Walking a nanobody across a bacteriocin immunity protein

The surface our binder covers is a mostly helical face of a bacteriocin immunity protein from Lactobacillaceae, with a short loop crossing it. Proteins of this family protect bacteria from bacteriocins, the toxins that bacteria make against their competitors. The face is mixed: leucines, aromatic rings and a methionine sit among polar asparagine and glutamine, with charges of both signs close by.

The binder was a nanobody, a single antibody domain that reaches its target mainly through three loops, CDR1, CDR2 and CDR3. Every structure here was computed, and the changes in binding are likewise a model's predictions, not laboratory observations. Both chains are numbered straight through from their first residue.

Target sequence: MSKETDQANVTALLKAISTAFQDPQVQGDADLSALLVKNSKRLSASGDYHKAAADLNQGLRYWGMAHLHGPKVLNDLYQATIDGTRGRAYQRQPTGFDN

Starting binder: QVQLVESGGGLVQAGGSLRLSCAASGYGYSNLDMGWFRQAPGKEREGVAAMERLGGTTLYADSVKGRFTISRDKGKNTVYLQMDSLKPEDTATYYCAAWNPDSVLLENAHWGQGTQVTVSS

The predicted pose of the binder on its target:
């Protein structure tokens, strides 16, 4: 399997964010909207896939714990935060976020 | 099939402590994230604490941060919730849950039967 570039990972994550943001339930949730906007801006400005993916991963997990049901598109976004890093040379970065 | 059995609930006075246990068994339980949820009468079930399978990251609801601690007995397949400084607002049925770390939506989580915690003033 060919190794994806960091630029490909940034592009895929931006697309996943955009797709998730089109969901009306996501648009209507202030916490989700803020999380997505923050990381879309981070990616567009710096291209730092690992930082954006880590923040999105954690934010989505907190959201999922607070809500037993949610829009299916969140799983697709969640996968985009881990697929480019799972089982490859990338290691999880310390984010500085508290538990 | 993953099976979860909670224990340790009871009646306690405000300011007191309880320790909940959740014993996991069945195929694949070791590959799952685990956590605690609670449901008070007339309210929706809410997340309280969660722990990643690999013993790393823990997550806490803001309402319990600093008072509750989730932990896991290495090699024993048991997850604990230490609840200190209990308040009447903590009164609820507490459920252990286990779910696939590859999913953020918990619609397919495995749930225990629940254990009652009642905190009197």
């Amino acid at each position: 399997m060919s190794k994806e570039t960091d630029q490909a990972n940034v592009t895929a994550l931006l697309k996943a964010i955009s797709t998730a943001f089109q969901d009306p339930q996501v648009q209507g949730d202030a916490d989700l909207s803020a999380l997505l906007v923050k990381n879309s801006k981070r990616l567009s400005a710096s291209g730092d896939y690992h930082k954006a993916a880590a923040d999105l991963n954690q934010g989505l997990r907190y959201w999922g714990m607070a809500h037993l049901h949610g829009p299916k598109v969140l799983n697709d976004l969640y996968q985009a935060t881990i697929d480019g890093t799972r089982g490859r040379a990338y290691q999880r970065q310390p984010t500085g976020f508290d538990n | 099939q993953v099976q979860l059995v909670e224990s340790g609930g009871g009646l306690v006075q405000a300011g007191g402590s309880l320790r909940l246990s959740c014993a996991a068994s069945g195929y694949g339980y070791s590959n799952l994230d685990m956590g605690w949820f609670r449901q008070a009468p007339g309210k929706e079930r809410e997340g309280v604490a969660a722990m990643e399978r690999l013993g790393g990251t823990t997550l806490y609801a803001d309402s319990v941060k600093g008072r509750f601690t989730i932990s896991r007995d290495k090699g024993k397949n048991t997850v604990y919730l230490q609840m200190d400084s209990l308040k009447p607002e903590d009164t609820a049925t507490y459920y252990c849950a286990a779910w696939n770390p590859d999913s953020v939506l918990l619609e397919n989580a495995h749930w225990g039967q629940g254990t009652q915690v009642t905190v009197s003033s």

In the starting model, CDR3 did much of the work. The binder's V104 packed on the target's L60, L74, N75 and Y78, and L105 lay against G70 and N75. D102 paired with R86, and S103 hydrogen-bonded to N75. From CDR2, E52 formed a salt bridge with R61, as did D33 from CDR1, while L59 packed on R61, Y62 and M65. The framework residues F37, R45 and W111 all rested on L68.

Round one was T58I, in CDR2. Against the current lead, which was still the starting design, the swap was predicted to leave the binder unchanged. T58 had only grazed the target's Y62, and I58 made no steady contact at all. There was probably little at this position to lose. T58 stayed.

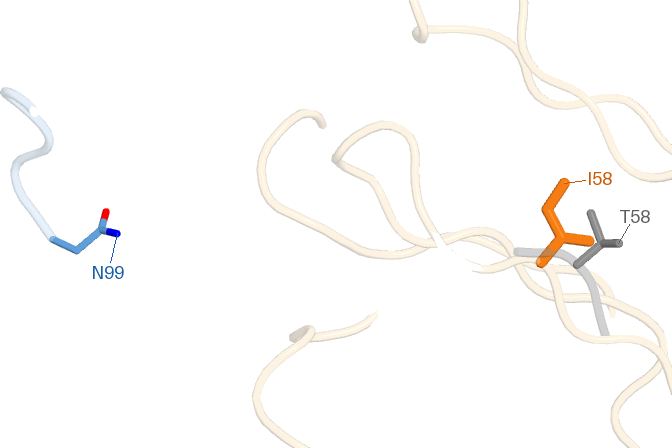
Close-up of T58I, with the old side chain in gray, the new one in orange and the target's N99 in blue. The close-ups each come from a single predicted structure, whose polar contacts are dashed; the text follows the consensus of the predictions, so the two can differ.

Round two went to CDR3 with D102P. In terms of predicted binding, this was a step backward from the current lead. D102 had made a backbone hydrogen bond to the target's Q79 and a salt bridge with R86. The model gave no trustworthy placement for P102, so the new contacts can't be read. One likely factor is that proline has no charge to offer R86. D102 was kept.

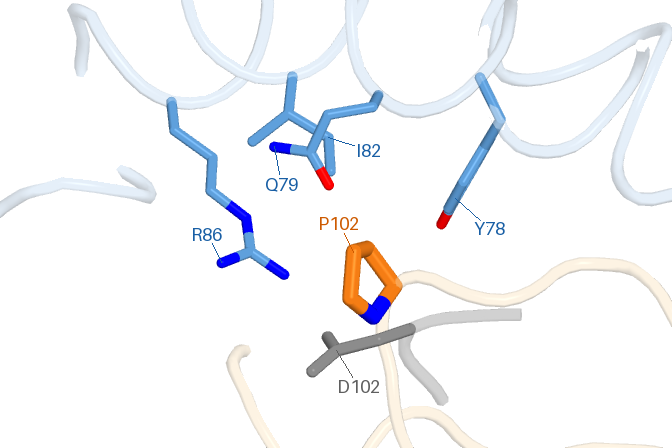
Close-up of D102P, with the target's Y78, Q79, I82 and R86.

Round three paired E52D in CDR2 with D102E in CDR3. Together they were predicted not to alter affinity. Both swaps kept the negative charge but changed the side chain's length, and both salt bridges went: D52 just brushed R61, and E102 just brushed Y78 and Q79. Elsewhere, the binder's L105 picked up packing on L74, which may have made up the difference. The lead did not change.

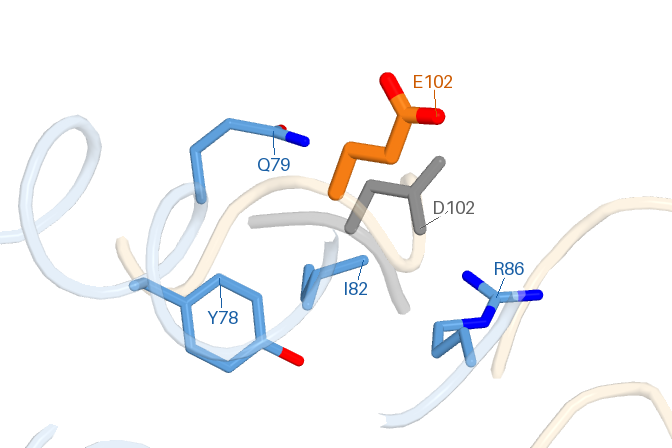
Close-up of D102E, with the target's Y78, Q79, I82 and R86.

Round four combined A50V in CDR2 with L106F in CDR3. With both in place, the binder ended up stronger, by the model's prediction. V50 packed on the target's M65 just as A50 had. L106 had only skimmed G64 and L68, whereas F106 packed firmly on G64. The binder also lost P101's backbone hydrogen bond to Y78 and V104's packing on N75. The larger phenylalanine probably helped by covering more surface, though the pair was never separated. Both swaps were carried forward.

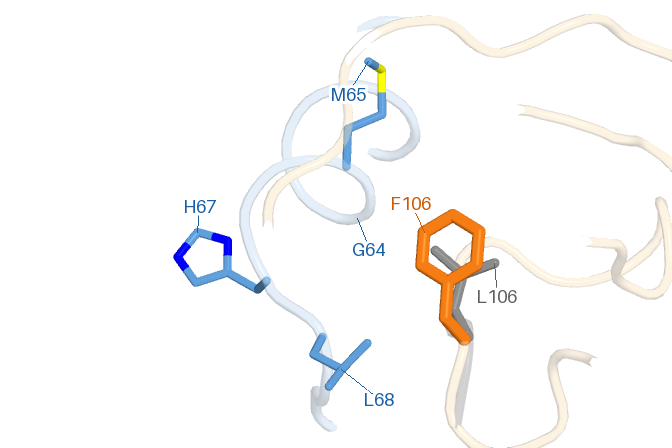
Close-up of L106F, the old binder laid onto the new pose, with the target's G64, M65, H67 and L68.

Round five brought three swaps: G28K and S30D in CDR1, and L105K in CDR3. Against the current lead, they were predicted to leave a much poorer binder. Neither G28 nor S30 had touched the target steadily, while L105 had packed on G70, K72 and N75. The model could not settle on a pose for the new side chains, so the contacts don't explain the drop or say which swap caused it. All three were dropped.

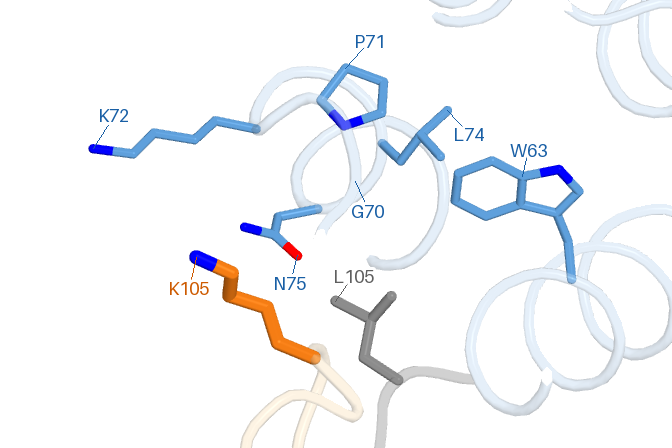
Close-up of L105K, with the target's W63, G70, P71, K72, L74 and N75.

Round six was N31E, in CDR1. In terms of predicted binding, it was neither a gain nor a loss relative to the current lead. N31 had no steady contact with the target, and neither did E31. A new charge that meets nothing would be expected to change little. N31 stayed.

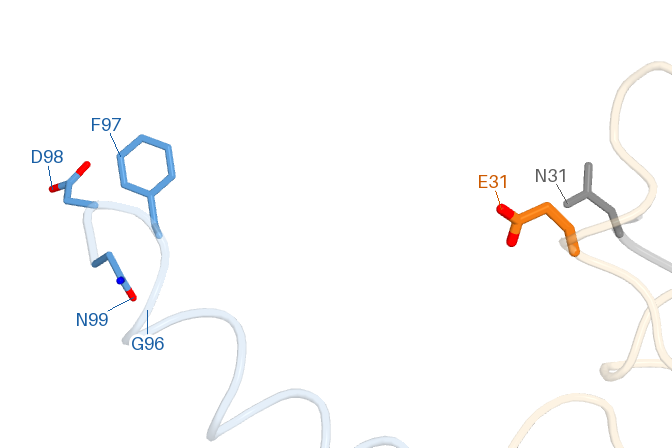
Close-up of N31E, with the target's G96, F97, D98 and N99.

Round seven joined L54I in CDR2 to D102R in CDR3. The two were predicted to boost affinity. Position 54 had no steady contact before or after. D102 had packed on Q79 and hydrogen-bonded to it through its backbone. R102 kept both contacts, then added a side-chain hydrogen bond to Q79 and a salt bridge with D83. The binder also shifted on the surface. The likeliest reason is the new positive charge meeting the target's negative D83, although L54I came along with it. Both joined the lead.

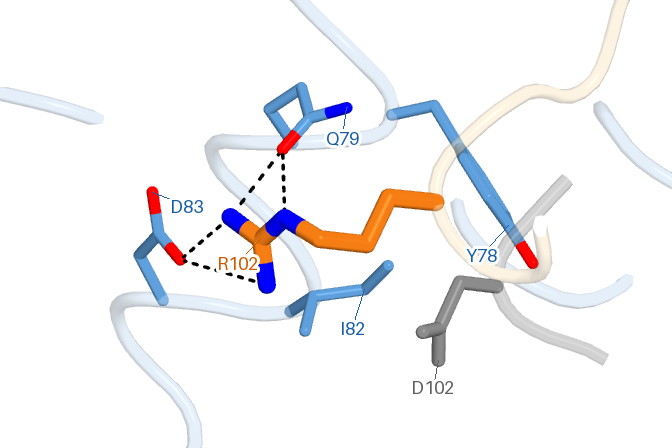
Close-up of D102R, with the target's Y78, Q79, I82 and D83.

Round eight changed two neighbors in CDR3, L105Y and F106L. With these in, the binder was predicted to end up weaker. Y105 found plenty to do: it packed on W63, L68, H69, G70 and N75, and its side chain hydrogen-bonded to the backbone of P71. L106, however, merely grazed R61 and L68, where F106 had packed on G64 and M65. The pose moved, and S103 lost its hydrogen bond to N75. The smaller side chain at 106 may be what hurt. Neither swap was kept.

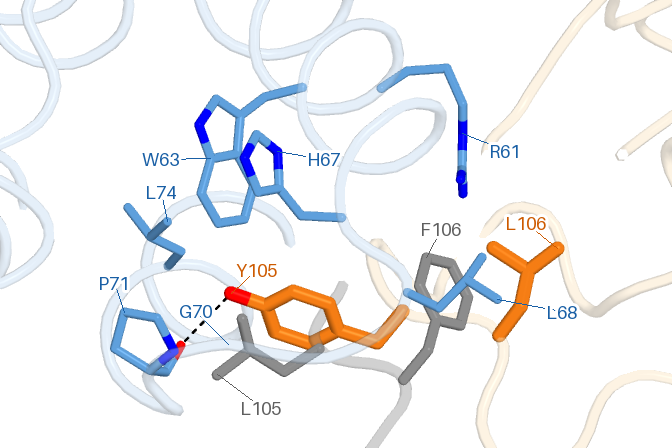
Close-up of L105Y and F106L, with the target's R61, W63, H67, L68, G70, P71 and L74.

Round nine was L59I in CDR2 with R102K in CDR3. Against the current lead, the pair was predicted to leave a poorer binder. I59 packed on the same R61, Y62 and M65 as L59. K102 gave up every contact with Q79 and the salt bridge with D83, and packed on Q91 instead. Lysine carries the same charge as arginine, so charge alone was probably not enough at 102. The lead kept L59 and R102.

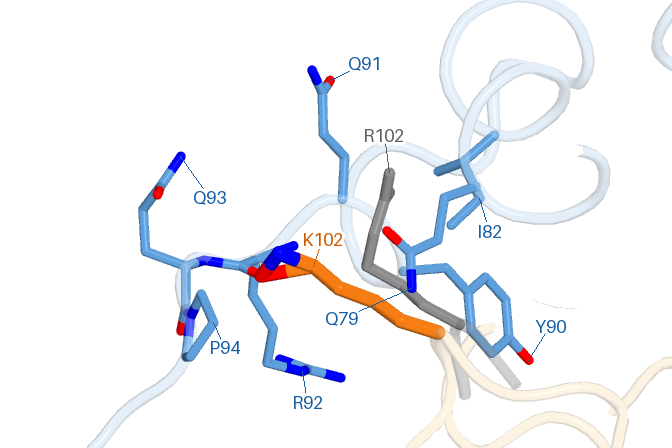
Close-up of R102K, the old binder laid onto the new pose, with the target's Q79, I82, Y90, Q91, R92, Q93 and P94.

Round ten took R53K in CDR2 and S103A in CDR3. In terms of predicted binding, the result was level with the current lead. Position 53 touched nothing steadily either way. S103 had hydrogen-bonded to N75, which alanine's side chain cannot do; A103 instead made a backbone hydrogen bond to R61. The binder's D33 regained a salt bridge with R61, and E107 lost its hydrogen bond to H69. Gains and losses may simply have balanced. The lead stood.

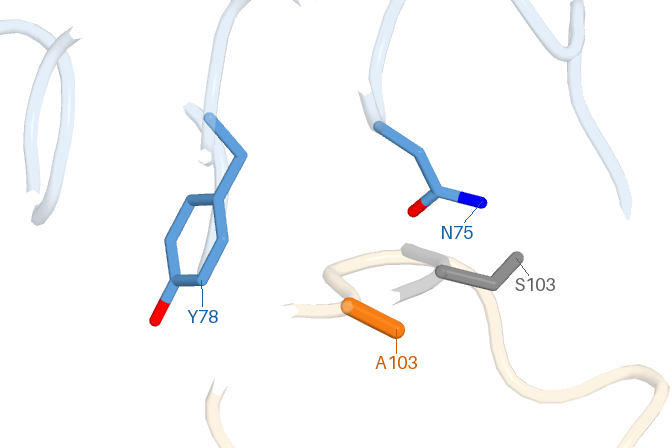
Close-up of S103A, with the target's N75 and Y78.

Round eleven made three swaps in CDR3: R102L, V104K and F106L. Together they were predicted to reduce affinity sharply. R102 had held Q79 and D83, V104 had packed on L60, R61, L74 and Y78, and F106 had packed on G64 and M65. No reliable pose came back for the replacements. A lysine charge set among L60 and L74 is one plausible problem, but the three were not tested apart. None was carried forward.

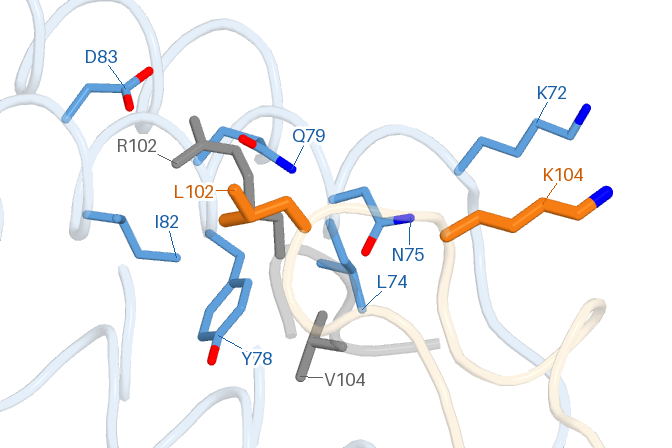
Close-up of R102L and V104K, the variant laid onto the earlier design's pose, with the target's K72, L74, N75, Y78, Q79, I82 and D83.

Round twelve put R53Y and I54V in CDR2 alongside L105R in CDR3. With them, the binder was predicted to end up binding just like the current lead. Y53 met nothing, and V54 only skimmed A89. R105 lost L105's packing on G70 and L74 but still packed on K72 and N75, and its side chain hydrogen-bonded to the backbone of G70. That polar contact may have offset the lost packing. It also suggests that a positive charge at 105 need not be ruinous by itself. The lead stayed as it was.

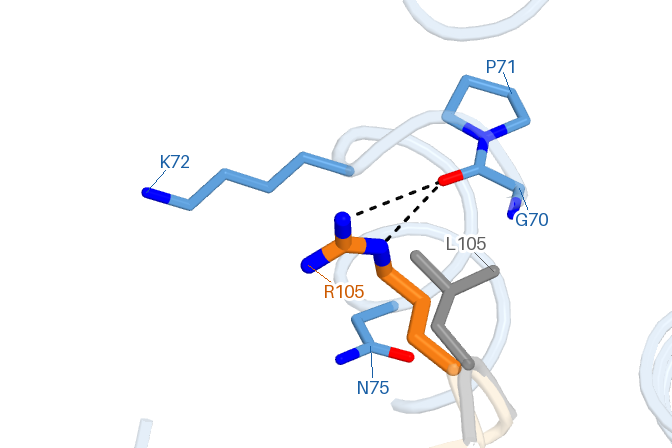
Close-up of L105R, the old binder laid onto the new pose, with the target's G70, P71, K72 and N75.

Round thirteen was a single swap in CDR3, S103N. Against the current lead, it was predicted to leave a better binder. S103 had hydrogen-bonded to the target's N75; N103 packed on N75 instead. Around it, F37 and R45 now packed on L68 and L105 reached W63, while E107 lost its hydrogen bond to H69. Asparagine is larger than serine and still polar, which probably suits a polar neighbor like N75. With nothing else changed, the predicted gain belongs to this swap. N103 joined the lead.

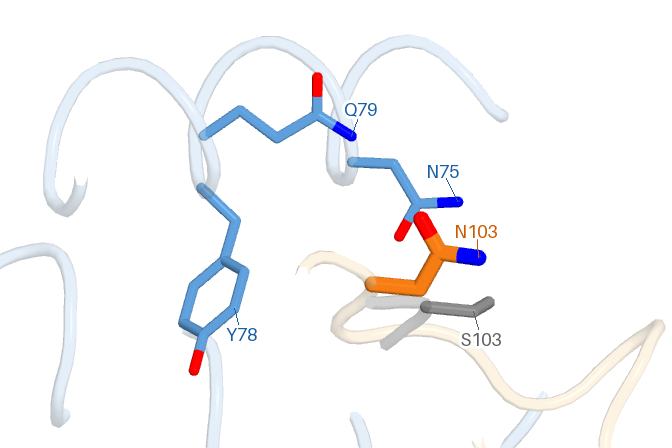
Close-up of S103N, with the target's N75, Y78 and Q79.

Round fourteen paired N103L with E107L, both in CDR3. In terms of predicted binding, this was a large step backward from the current lead. L103 still packed on N75. E107 had packed on H69, with its side chain hydrogen-bonded to the backbone of G70; L107 kept only the packing. The pose shifted, and F106 lost its backbone pairing with L68. Leucine's side chain cannot hydrogen-bond, which may explain part of the loss. Both were dropped.

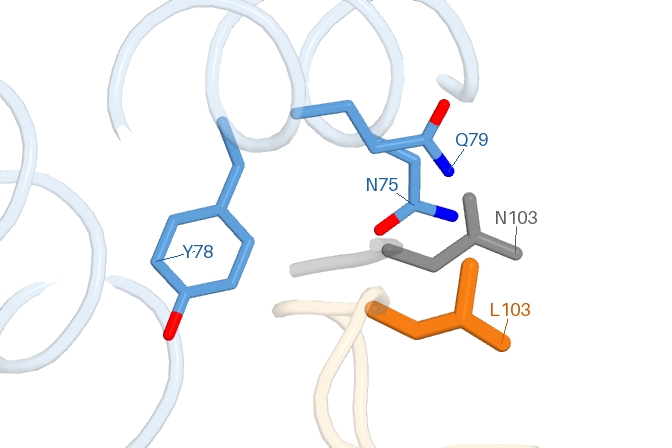
Close-up of N103L, with the target's N75, Y78 and Q79.

Round fifteen was I54L in CDR2 with N103A in CDR3. The pair was predicted to reduce affinity. L54 packed on A89 and Y90 exactly as I54 had. A103 lost the packing on N75 and made a backbone hydrogen bond to R61 in its place, while F37 and R45 came away from L68. Alanine is probably too small to cover N75 as asparagine did. The lead kept I54 and N103.

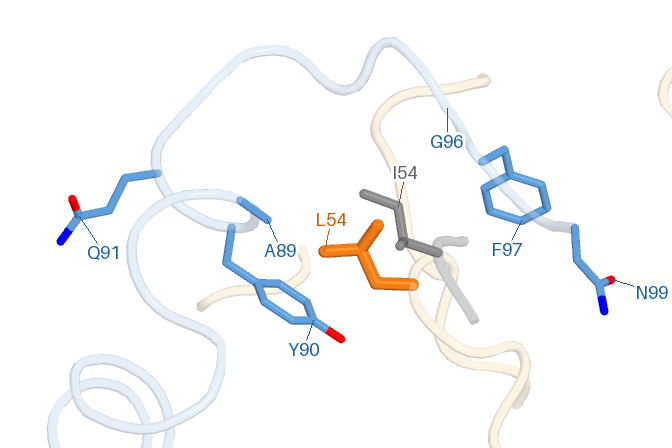
Close-up of I54L, with the target's A89, Y90, Q91, G96, F97 and N99.

Round sixteen combined M34L in CDR1, E52D in CDR2 and F106W in CDR3. With all three, the binder was predicted to end up weaker. Position 34 had no steady contact either way. E52 had packed on R61 and formed salt bridges with R61 and R86, but D52 only brushed them. W106 just grazed G64 and L68, where F106 had packed on both and paired with L68 through the backbone. Tryptophan may be too bulky for this spot, though E52D could share the blame. Nothing was carried forward.

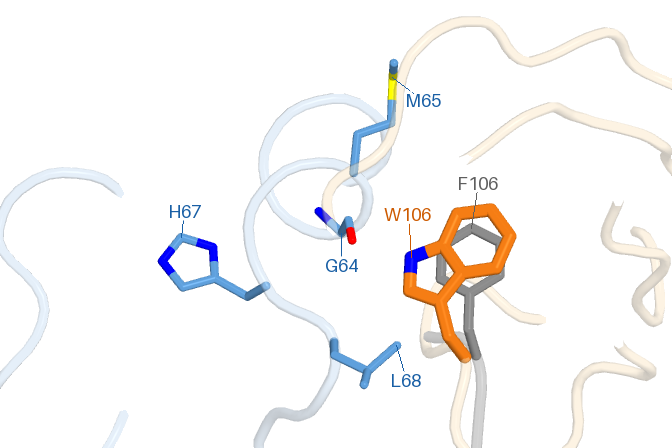
Close-up of F106W, with the target's G64, M65, H67 and L68.

Round seventeen took E52S and R53Q in CDR2 with E107D in CDR3. Against the current lead, they were predicted to leave a better binder. S52 gave up the salt bridges with R61 and R86 and only grazed R61, and Q53 touched nothing. D107 still packed on H69, exchanged the hydrogen bond to G70's backbone for one to H69, and formed a salt bridge with K72. The pose shifted, bringing I54 onto I82. The new pairing of opposite charges at K72 probably helped, but the three swaps came as a set. All were carried forward.

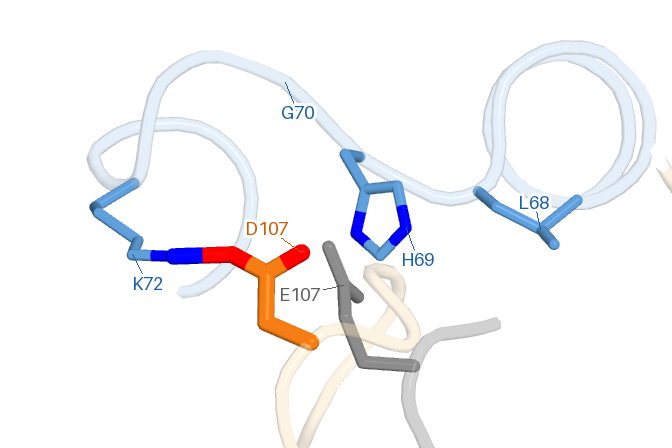
Close-up of E107D, with the target's L68, H69, G70 and K72.

Round eighteen made two swaps in CDR3, P101I and D107W. In terms of predicted binding, they were a large step backward from the current lead. I101 brushed Y78 and I82 just as P101 had. W107 still packed on H69 but lost the hydrogen bond to it and the salt bridge with K72. Tryptophan has no charge to offer that lysine, a likely part of the loss. The lead kept P101 and D107.

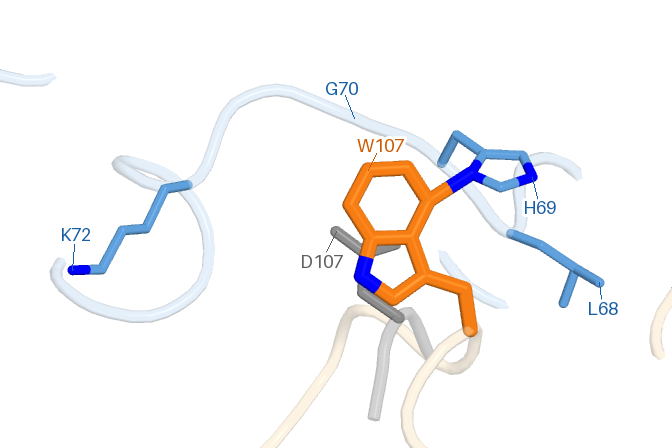
Close-up of D107W, with the target's L68, H69, G70 and K72.

Round nineteen stayed in CDR2 with G55R and L59D. Together they were predicted not to alter affinity. G55 had only skimmed Y90, whereas R55 packed on the target's A54, N57 and I82 and hydrogen-bonded through its side chain to the backbone of T81. D59 kept L59's packing on R61 and Y62 but lost Q58 and M65. The new arginine contacts may have paid for what the aspartate gave up. Neither swap was adopted.

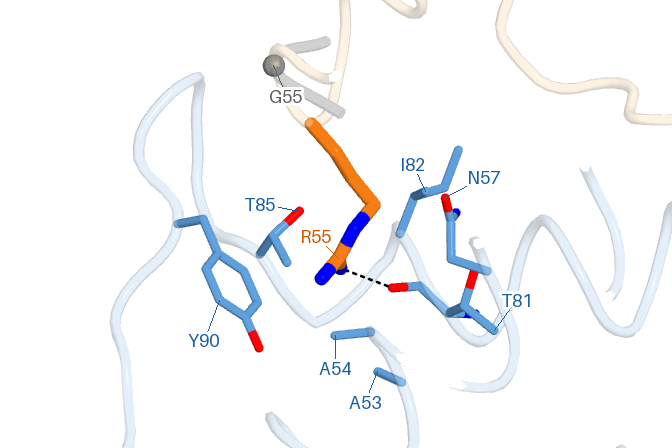
Close-up of G55R, with the target's A53, A54, N57, T81, I82, T85 and Y90.

That left the round-seventeen design as the overall best, predicted to bind far better than the starting one. It carries A50V, E52S, R53Q, L54I, D102R, S103N, L106F and E107D.

Best design: QVQLVESGGGLVQAGGSLRLSCAASGYGYSNLDMGWFRQAPGKEREGVAVMSQIGGTTLYADSVKGRFTISRDKGKNTVYLQMDSLKPEDTATYYCAAWNPRNVLFDNAHWGQGTQVTVSS

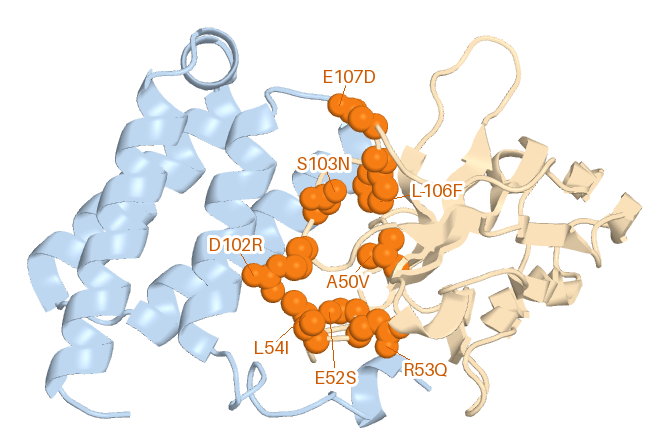
The whole final complex, target in pale blue and binder in pale orange, with the side chains that differ from the start shown as orange spheres.

So what does this target want from a binder? The predictions favor a CDR3 that changes character residue by residue. At 102 they favor arginine, which can reach both Q79 and D83; lysine came with a loss. At 103 they favor asparagine against N75, the one gain pinned to a single swap. At 104, valine suits L60, L74 and Y78, and the only round to put a charge there went badly. Position 105 is less clear: leucine served throughout, arginine was tolerated, and tyrosine and lysine appeared only in losing company.

At 106 the predictions favor phenylalanine on G64 and L68, since every round that replaced it with leucine or tryptophan lost ground. At 107 they favor aspartate, near H69 and K72; leucine and tryptophan both came with large losses. CDR2 looks more forgiving. L59 gives broad packing around Y62 and M65, yet aspartate was tolerated there alongside G55R, and the acid at 52 proved dispensable in the round that brought in D107. What the predictions advise against is giving up polar or charged partners at 102, 103 and 107 for plain greasy bulk, and expecting much from positions that never touch the target.